# Substitutions in a nanobody against BolA-like protein 1

The starting design is a 115-residue nanobody (VHH) that sits on a largely helical face of BolA-like protein 1 from Rhabditida. All structures and outcomes described here are computed, and none has been checked at the bench.

Target: MNTSKEGSVARAIHEKLHSFFSPIHLEVVCESYMHNVPKGSEKHFRVQIVSEKFEGCSVIQRHRLVNSCLADELSGHVHALRIDAIPPSKWMGQKTPESPHCRGGGGL

Starting nanobody: EVQLVESGGGLVQAGESLRLSCAASGSLSDDNVMGWYRQPPGKQREGVAAIDGDDIIIYAESVKGRFAISKANAKNTVYLQMNSLRPEDTAVYYCKVYDKNKSYWGQGTQVTVSS

Numbering is sequential along each chain and follows no antibody scheme. In the binder's CDR2, Ala50 and Ile58 lie against target Phe20, and Asp54 hydrogen-bonds to target Gln61. CDR1 contributes a salt bridge from Asp31 to target Arg64, while Lys96 and Tyr98 of CDR3 meet the helix around target Ser68. From the framework, Glu61 pairs with target Lys53 and Trp105 hydrogen-bonds to target Asp72. Each step modifies the best design so far, called the template, and is compared with it.

1. The substitution p.Lys96Asn replaces a CDR3 lysine that hydrogen-bonds to the backbone of target Ser68. Predicted binding is much stronger, and this becomes the template. Asn96 only grazes target Ser68 and Ala71, and binder Tyr98 leaves Ala71, but framework Tyr37 now hydrogen-bonds to the backbone of target Ser68 and Cys69 and rests against the latter. Removing the long, charged side chain probably lets the framework settle onto the helix.

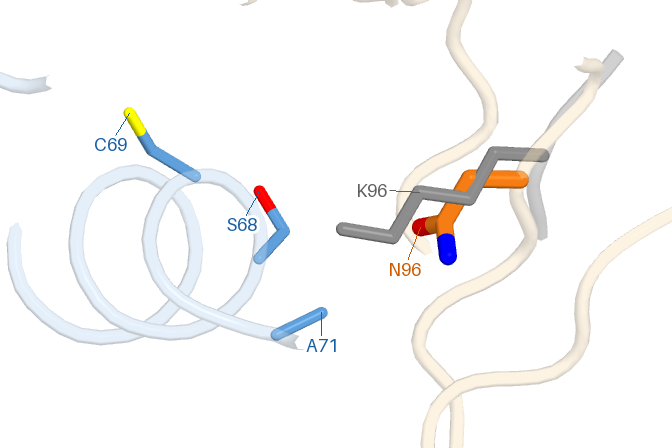
The p.Lys96Asn site, with the old side chain gray, the new one orange, and target Ser68, Cys69 and Ala71 blue. Dashes in these pictures mark polar contacts in a single prediction; only those that persist from model to model count as bonds in the text.

2. In p.Ala50Leu/p.Tyr59Ala, CDR2 changes at the alanine touching target Phe20 and the tyrosine whose backbone bonds to target Lys53. The pair makes predicted binding much weaker. Leu50 reaches target Leu65 as well as Phe20, and the backbone bond survives. Leucine may crowd the interface, or the tyrosine ring may be missed; the effects cannot be separated.

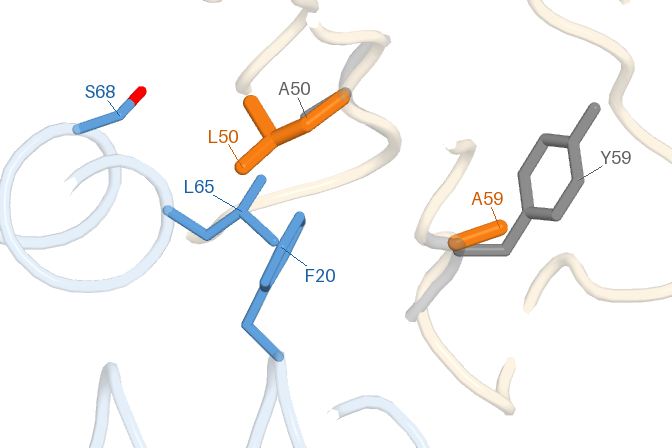
The p.Ala50Leu/p.Tyr59Ala substitutions with target Phe20, Leu65 and Ser68.

3. Next, p.Asn32Ala/p.Asn96Lys alters a CDR1 residue with no consistent target contact and restores lysine where asparagine grazes target Ser68 and Ala71. Predicted binding is far weaker, and the nanobody cannot be placed reliably. Reversing step 1 is a likely cause, leaving the role of Ala32 unknown.

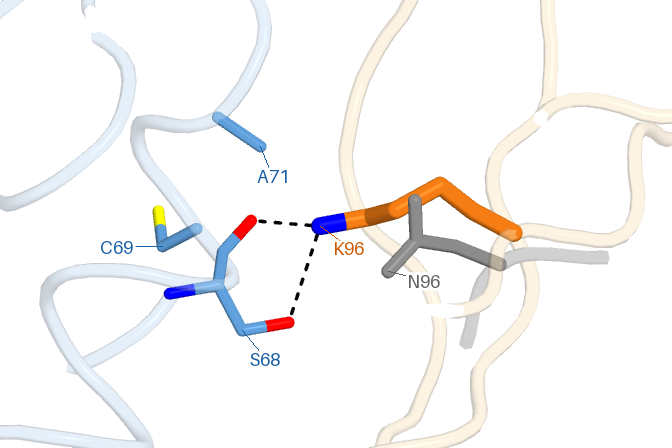
The p.Asn96Lys substitution beside target Ser68, Cys69 and Ala71.

4. With p.Ile56Ser/p.Tyr59Arg, CDR2 exchanges an isoleucine resting on target Cys57 and the tyrosine backbone-bonded to target Lys53. The result is much weaker predicted binding. Ser56 merely brushes target Cys57 and Gln61, although Arg59 keeps the backbone bond and binder Asp54 gains packing against Gln61. Lost bulk at position 56 may contribute, as may added positive charge near Lys53.

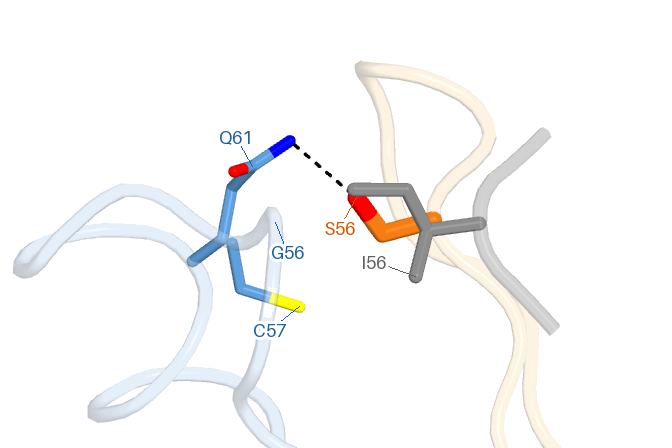
The p.Ile56Ser substitution near target Gly56, Cys57 and Gln61.

5. On its own, p.Ile56Thr puts a smaller, more polar branched residue in place of the isoleucine on target Cys57. Predicted binding weakens sharply. Threonine still lies against Cys57, so the contacts offer no clear explanation; it may simply cover this loop less well.

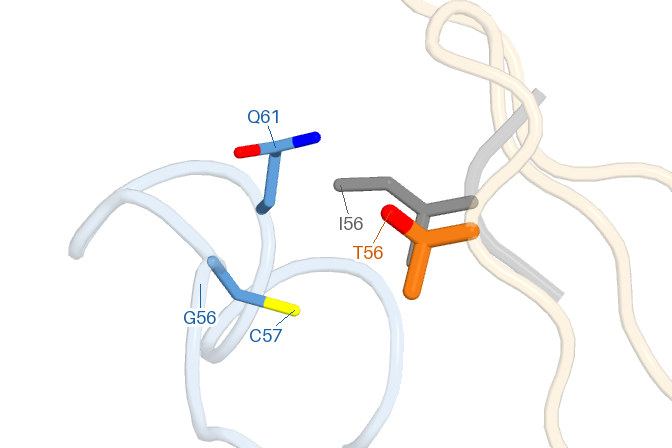
Target Gly56, Cys57 and Gln61 around p.Ile56Thr.

6. The pair p.Asp31Glu/p.Ile58Tyr lengthens the acid paired with target Arg64 and enlarges the residue nestled among target Phe20, Phe21, Lys53 and Leu65. Binding is predicted to be much weaker, with no dependable arrangement of the complex. Tyrosine may be too large for that mostly hydrophobic patch, though a disturbed salt bridge could also matter.

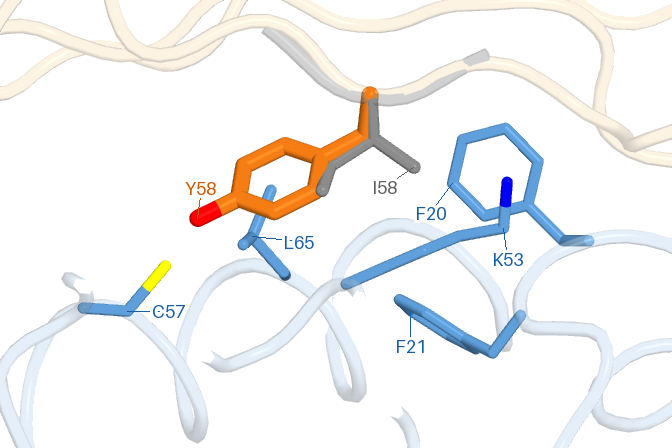
The p.Ile58Tyr substitution, overlaid on the template's pose, with target Phe20, Phe21, Lys53 and Leu65.

7. A charge reversal in CDR2, p.Asp52Arg, replaces an aspartate in marginal contact with target Gln61. Predicted binding is far weaker, and the binder's orientation becomes uncertain. A long cation may be hard to accommodate here, with target Arg64 nearby.

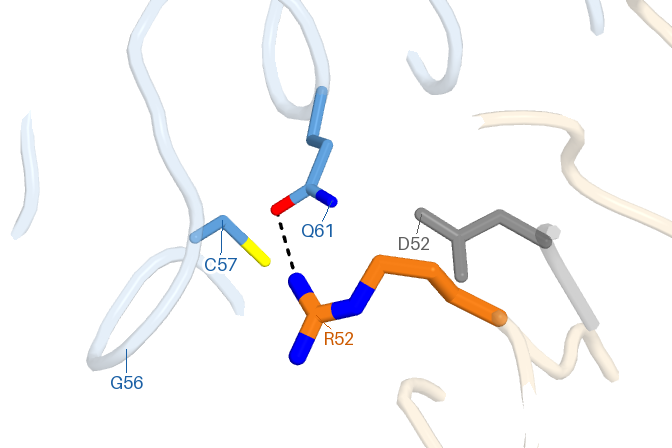
The p.Asp52Arg substitution with target Gly56, Cys57 and Gln61.

8. The isomeric swap p.Ile58Leu moves a branch in the side chain touching target Phe20, Phe21, Lys53 and Leu65. It leaves predicted binding much weaker. Leu58 keeps the other partners but loses Leu65, and binder Tyr98 loses its packing against target Arg64. This patch seems to select for shape as well as hydrophobicity.

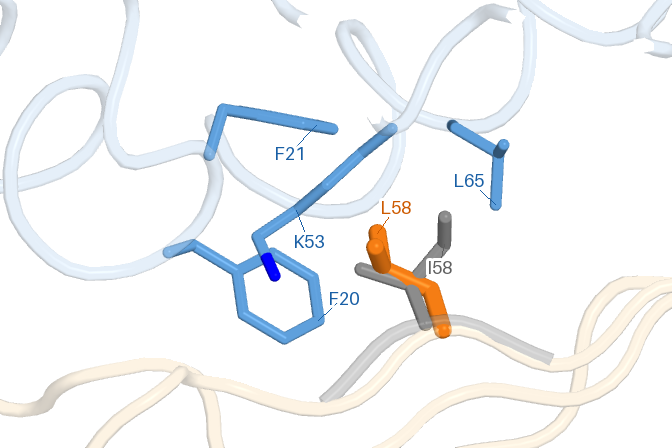
Target Phe20, Phe21, Lys53 and Leu65 around p.Ile58Leu.

9. In p.Asp52His/p.Tyr59His, histidines replace the aspartate grazing target Gln61 and the tyrosine backbone-bonded to target Lys53. Predicted binding is essentially unchanged, so the template stays. His52 lies against target Gln61 and Arg64, and His59 keeps the backbone bond, but binder Asp54 loses its hydrogen bond to Gln61. Gains and losses may cancel.

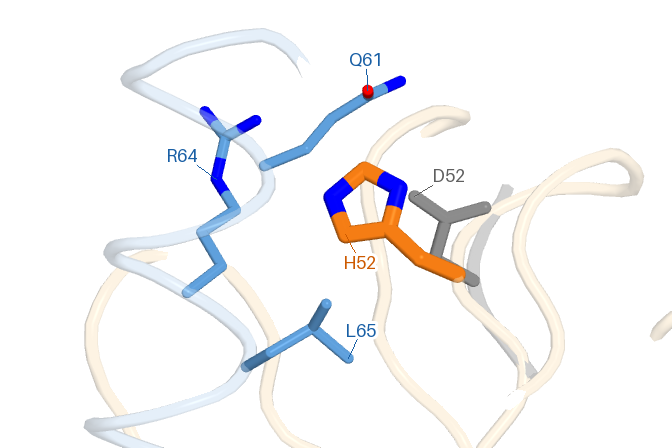
The p.Asp52His substitution beside target Gln61, Arg64 and Leu65.

10. With p.Ala50Tyr, an aromatic side chain replaces the methyl group against target Phe20. Much weaker binding is predicted, and no trustworthy placement emerges. The ring probably needs more room than this position offers, consistent with the leucine variant in step 2.

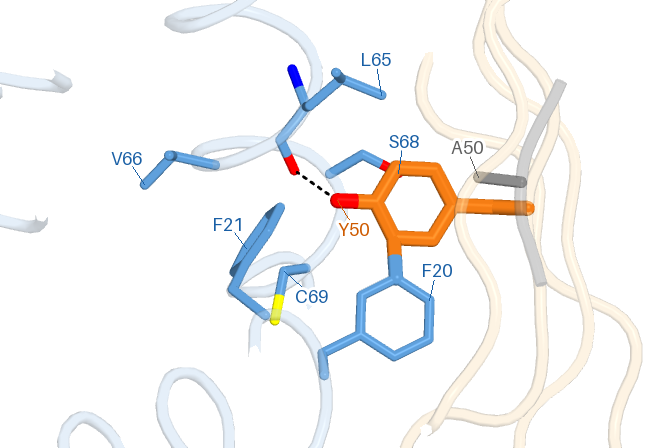
The p.Ala50Tyr substitution among target Phe20, Phe21, Leu65 and Cys69.

11. The substitution p.Tyr59Trp enlarges the CDR2 aromatic whose backbone hydrogen-bonds to target Lys53. Predicted binding is weaker. That bond persists, as with alanine, arginine and histidine, so the contacts do not account for the difference.

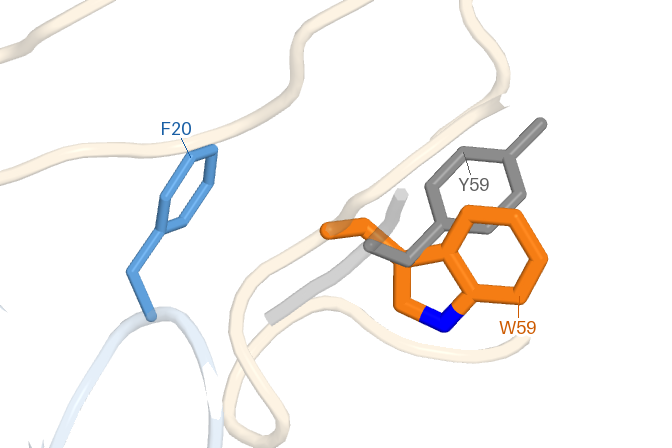
The p.Tyr59Trp substitution with target Phe20.

12. Together, p.Ile58Ser/p.Tyr98Gln replace the isoleucine on the target's Phe20 patch and the CDR3 tyrosine lying along target Arg64, Asn67 and Ser68. Predicted binding becomes far weaker, and the geometry of the complex is unresolved. Both substitutions remove nonpolar surface, and either could be responsible.

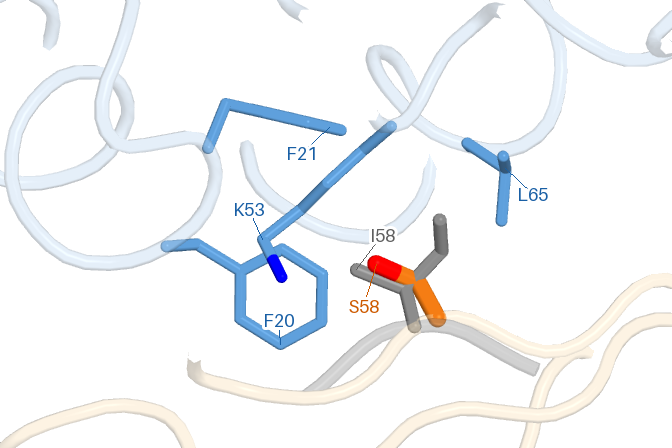
The p.Ile58Ser substitution facing target Phe20, Phe21, Lys53 and Leu65.

13. Made alone, p.Tyr98Val shortens the side chain spanning target Arg64, Asn67 and Ser68. The variant has much weaker predicted binding. Valine reaches only Ser68, which suggests that the ring's value lies in covering a full turn of the helix.

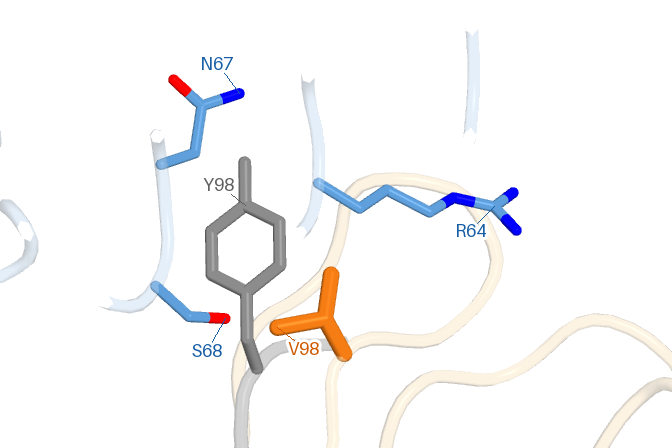
Target Arg64, Asn67 and Ser68 beside p.Tyr98Val.

14. In p.Asn96Val, a nonpolar residue replaces the asparagine that lightly touches target Ser68 and Ala71. Predicted binding is much weaker, without a reliable binding mode. Removing lysine is therefore unlikely to be the whole explanation for step 1: polarity, or the absence of branching next to the backbone, may also count.

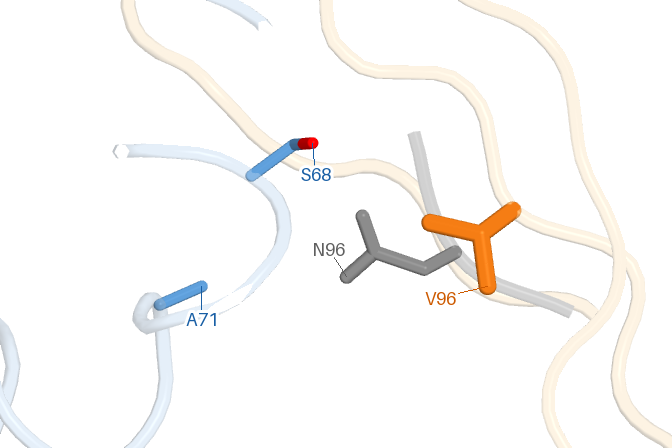
The p.Asn96Val substitution near target Ser68 and Ala71.

15. The substitution p.Ile56Trp introduces an indole where isoleucine meets target Cys57. Predicted binding stays about level, and the template is retained. Trp56 spreads over target Glu55, Gly56 and Cys57 and hydrogen-bonds to the backbone of target Lys53, while binder Asp54 loses its bond to target Gln61. There appears to be room for a ring, with the lost bond perhaps offsetting the gain.

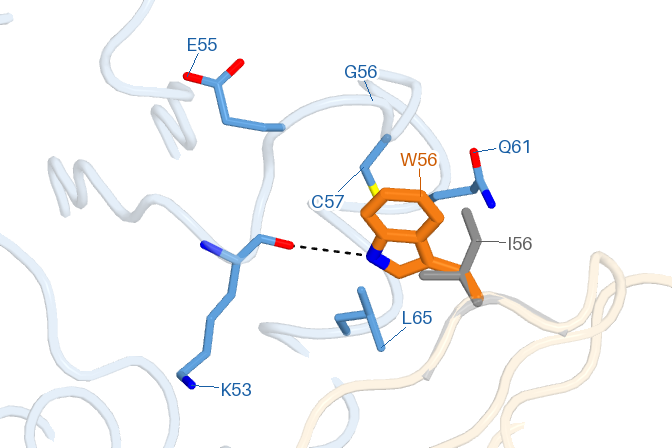
The p.Ile56Trp substitution with target Lys53, Glu55, Gly56, Cys57 and Gln61.

16. The pair p.Asp31Ser/p.Tyr98Lys changes the aspartate salt-bridged to target Arg64 and the tyrosine along target Arg64, Asn67 and Ser68. Predicted binding weakens greatly, and the nanobody has no well-defined position. Removing an acid while adding a cation near Arg64 is plausibly unfavorable, as is losing the ring, but the individual effects are unknown.

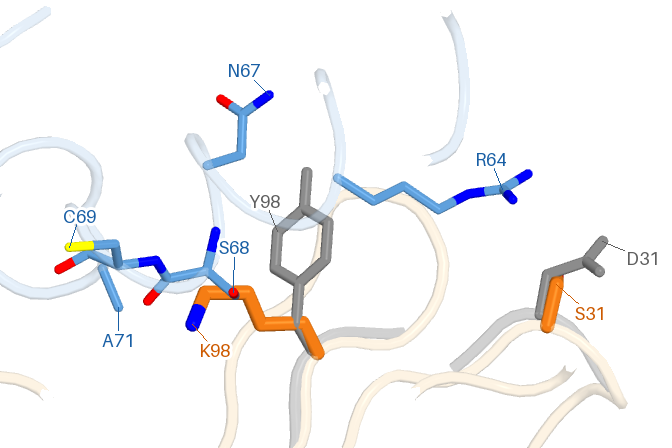
The p.Asp31Ser/p.Tyr98Lys variant, overlaid on the template's pose, with target Arg64, Asn67 and Ser68.

17. With p.Ala50Gly, CDR2 has a hydrogen in place of the methyl group touching target Phe20. Far weaker predicted binding follows, with no convincing placement. Lost packing or a more flexible backbone could explain it; given the leucine and tyrosine variants, alanine seems close to the size this site accepts.

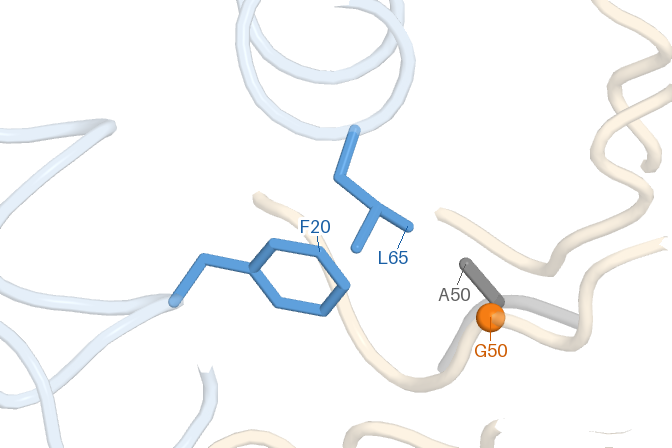
Target Phe20 and Leu65 beside p.Ala50Gly.

18. In p.Ile56His/p.Asn96His, histidines replace the isoleucine on target Cys57 and the asparagine skimming target Ser68 and Ala71. Predicted binding is stronger, and both substitutions enter the template. His56 keeps the Cys57 contact and hydrogen-bonds to the backbone of target Lys53, while His96 sits more fully against Ser68 and Ala71. A flat, polar ring may suit either site, but neither can be credited alone.

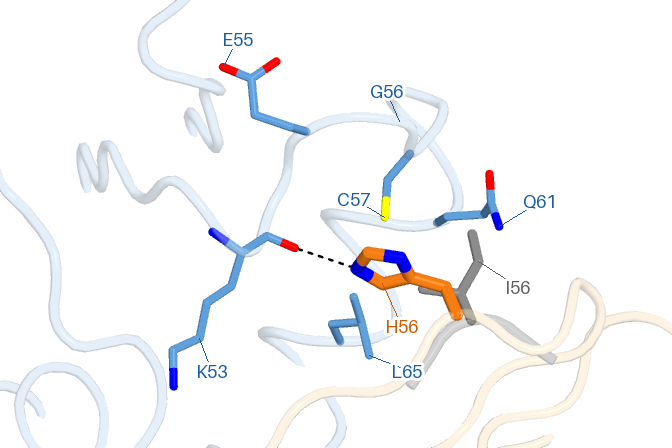
The p.Ile56His substitution with target Lys53, Glu55, Gly56 and Cys57.

19. The substitution p.Asp52Leu replaces an aspartate that, in the current template, hydrogen-bonds to target Gln61. It gives stronger predicted binding and is carried forward. Leu52 nestles against target Gln61 and Leu65, and binder Tyr37 gains packing against target Ser68. The binder gives up Asp31's salt bridge to target Arg64, His56's bond to target Lys53 and Tyr98's contact with target Ser68. Extending the hydrophobic interface probably outweighs these losses.

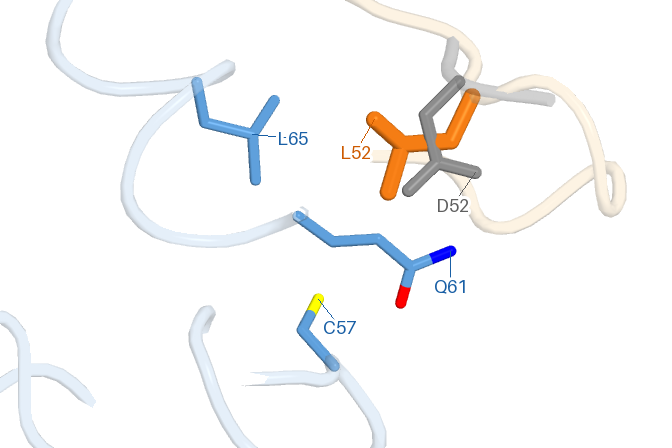
The p.Asp52Leu substitution beside target Cys57, Gln61 and Leu65.

The best design overall is that of step 19, carrying p.Asp52Leu/p.Ile56His/p.Lys96His relative to the start. Its predicted binding is much stronger than the starting design's, and its interface is modelled with confidence.

Final nanobody: EVQLVESGGGLVQAGESLRLSCAASGSLSDDNVMGWYRQPPGKQREGVAAILGDDHIIYAESVKGRFAISKANAKNTVYLQMNSLRPEDTAVYYCHVYDKNKSYWGQGTQVTVSS

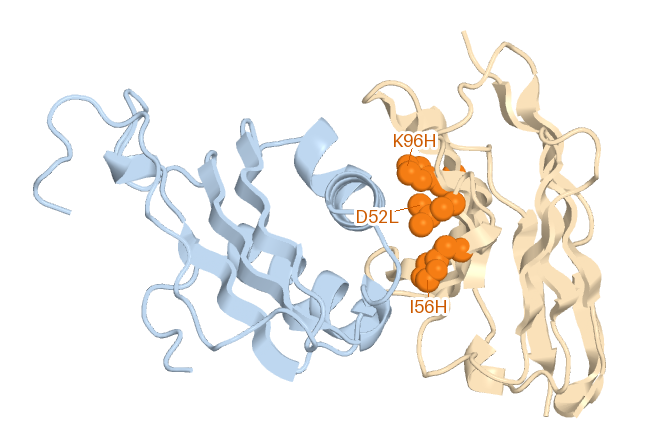
The whole final complex, with the target pale blue, the binder pale orange and the side chains that differ from the start as orange spheres.

For this target, the predictions favor a closely fitted nonpolar CDR2 surface over target Phe20 and Leu65: alanine at binder position 50, leucine at 52 and isoleucine at 58. Binder position 56 accepts isoleucine or a ring against target Cys57, while position 59 bonds to target Lys53 through its backbone and is best left as tyrosine. Along the target helix from Arg64 to Cys69, they favor binder Tyr98 and a medium-sized polar residue at 96, asparagine or histidine, with framework Tyr37 bonding to the helix backbone. Around this core, framework Arg45 and Glu61 form salt bridges with target Asp72 and Lys53, and framework Gln44 hydrogen-bonds to target Glu15, though no step tests their importance.

On the binder, the predictions argue against resizing Ala50, reshaping Ile58, small polar residues at 56, arginine at 52, lysine or valine at 96, and removing the ring at 98. Additional contacts do not always strengthen predicted binding; what seems to count most is a side chain whose size and shape fit its site.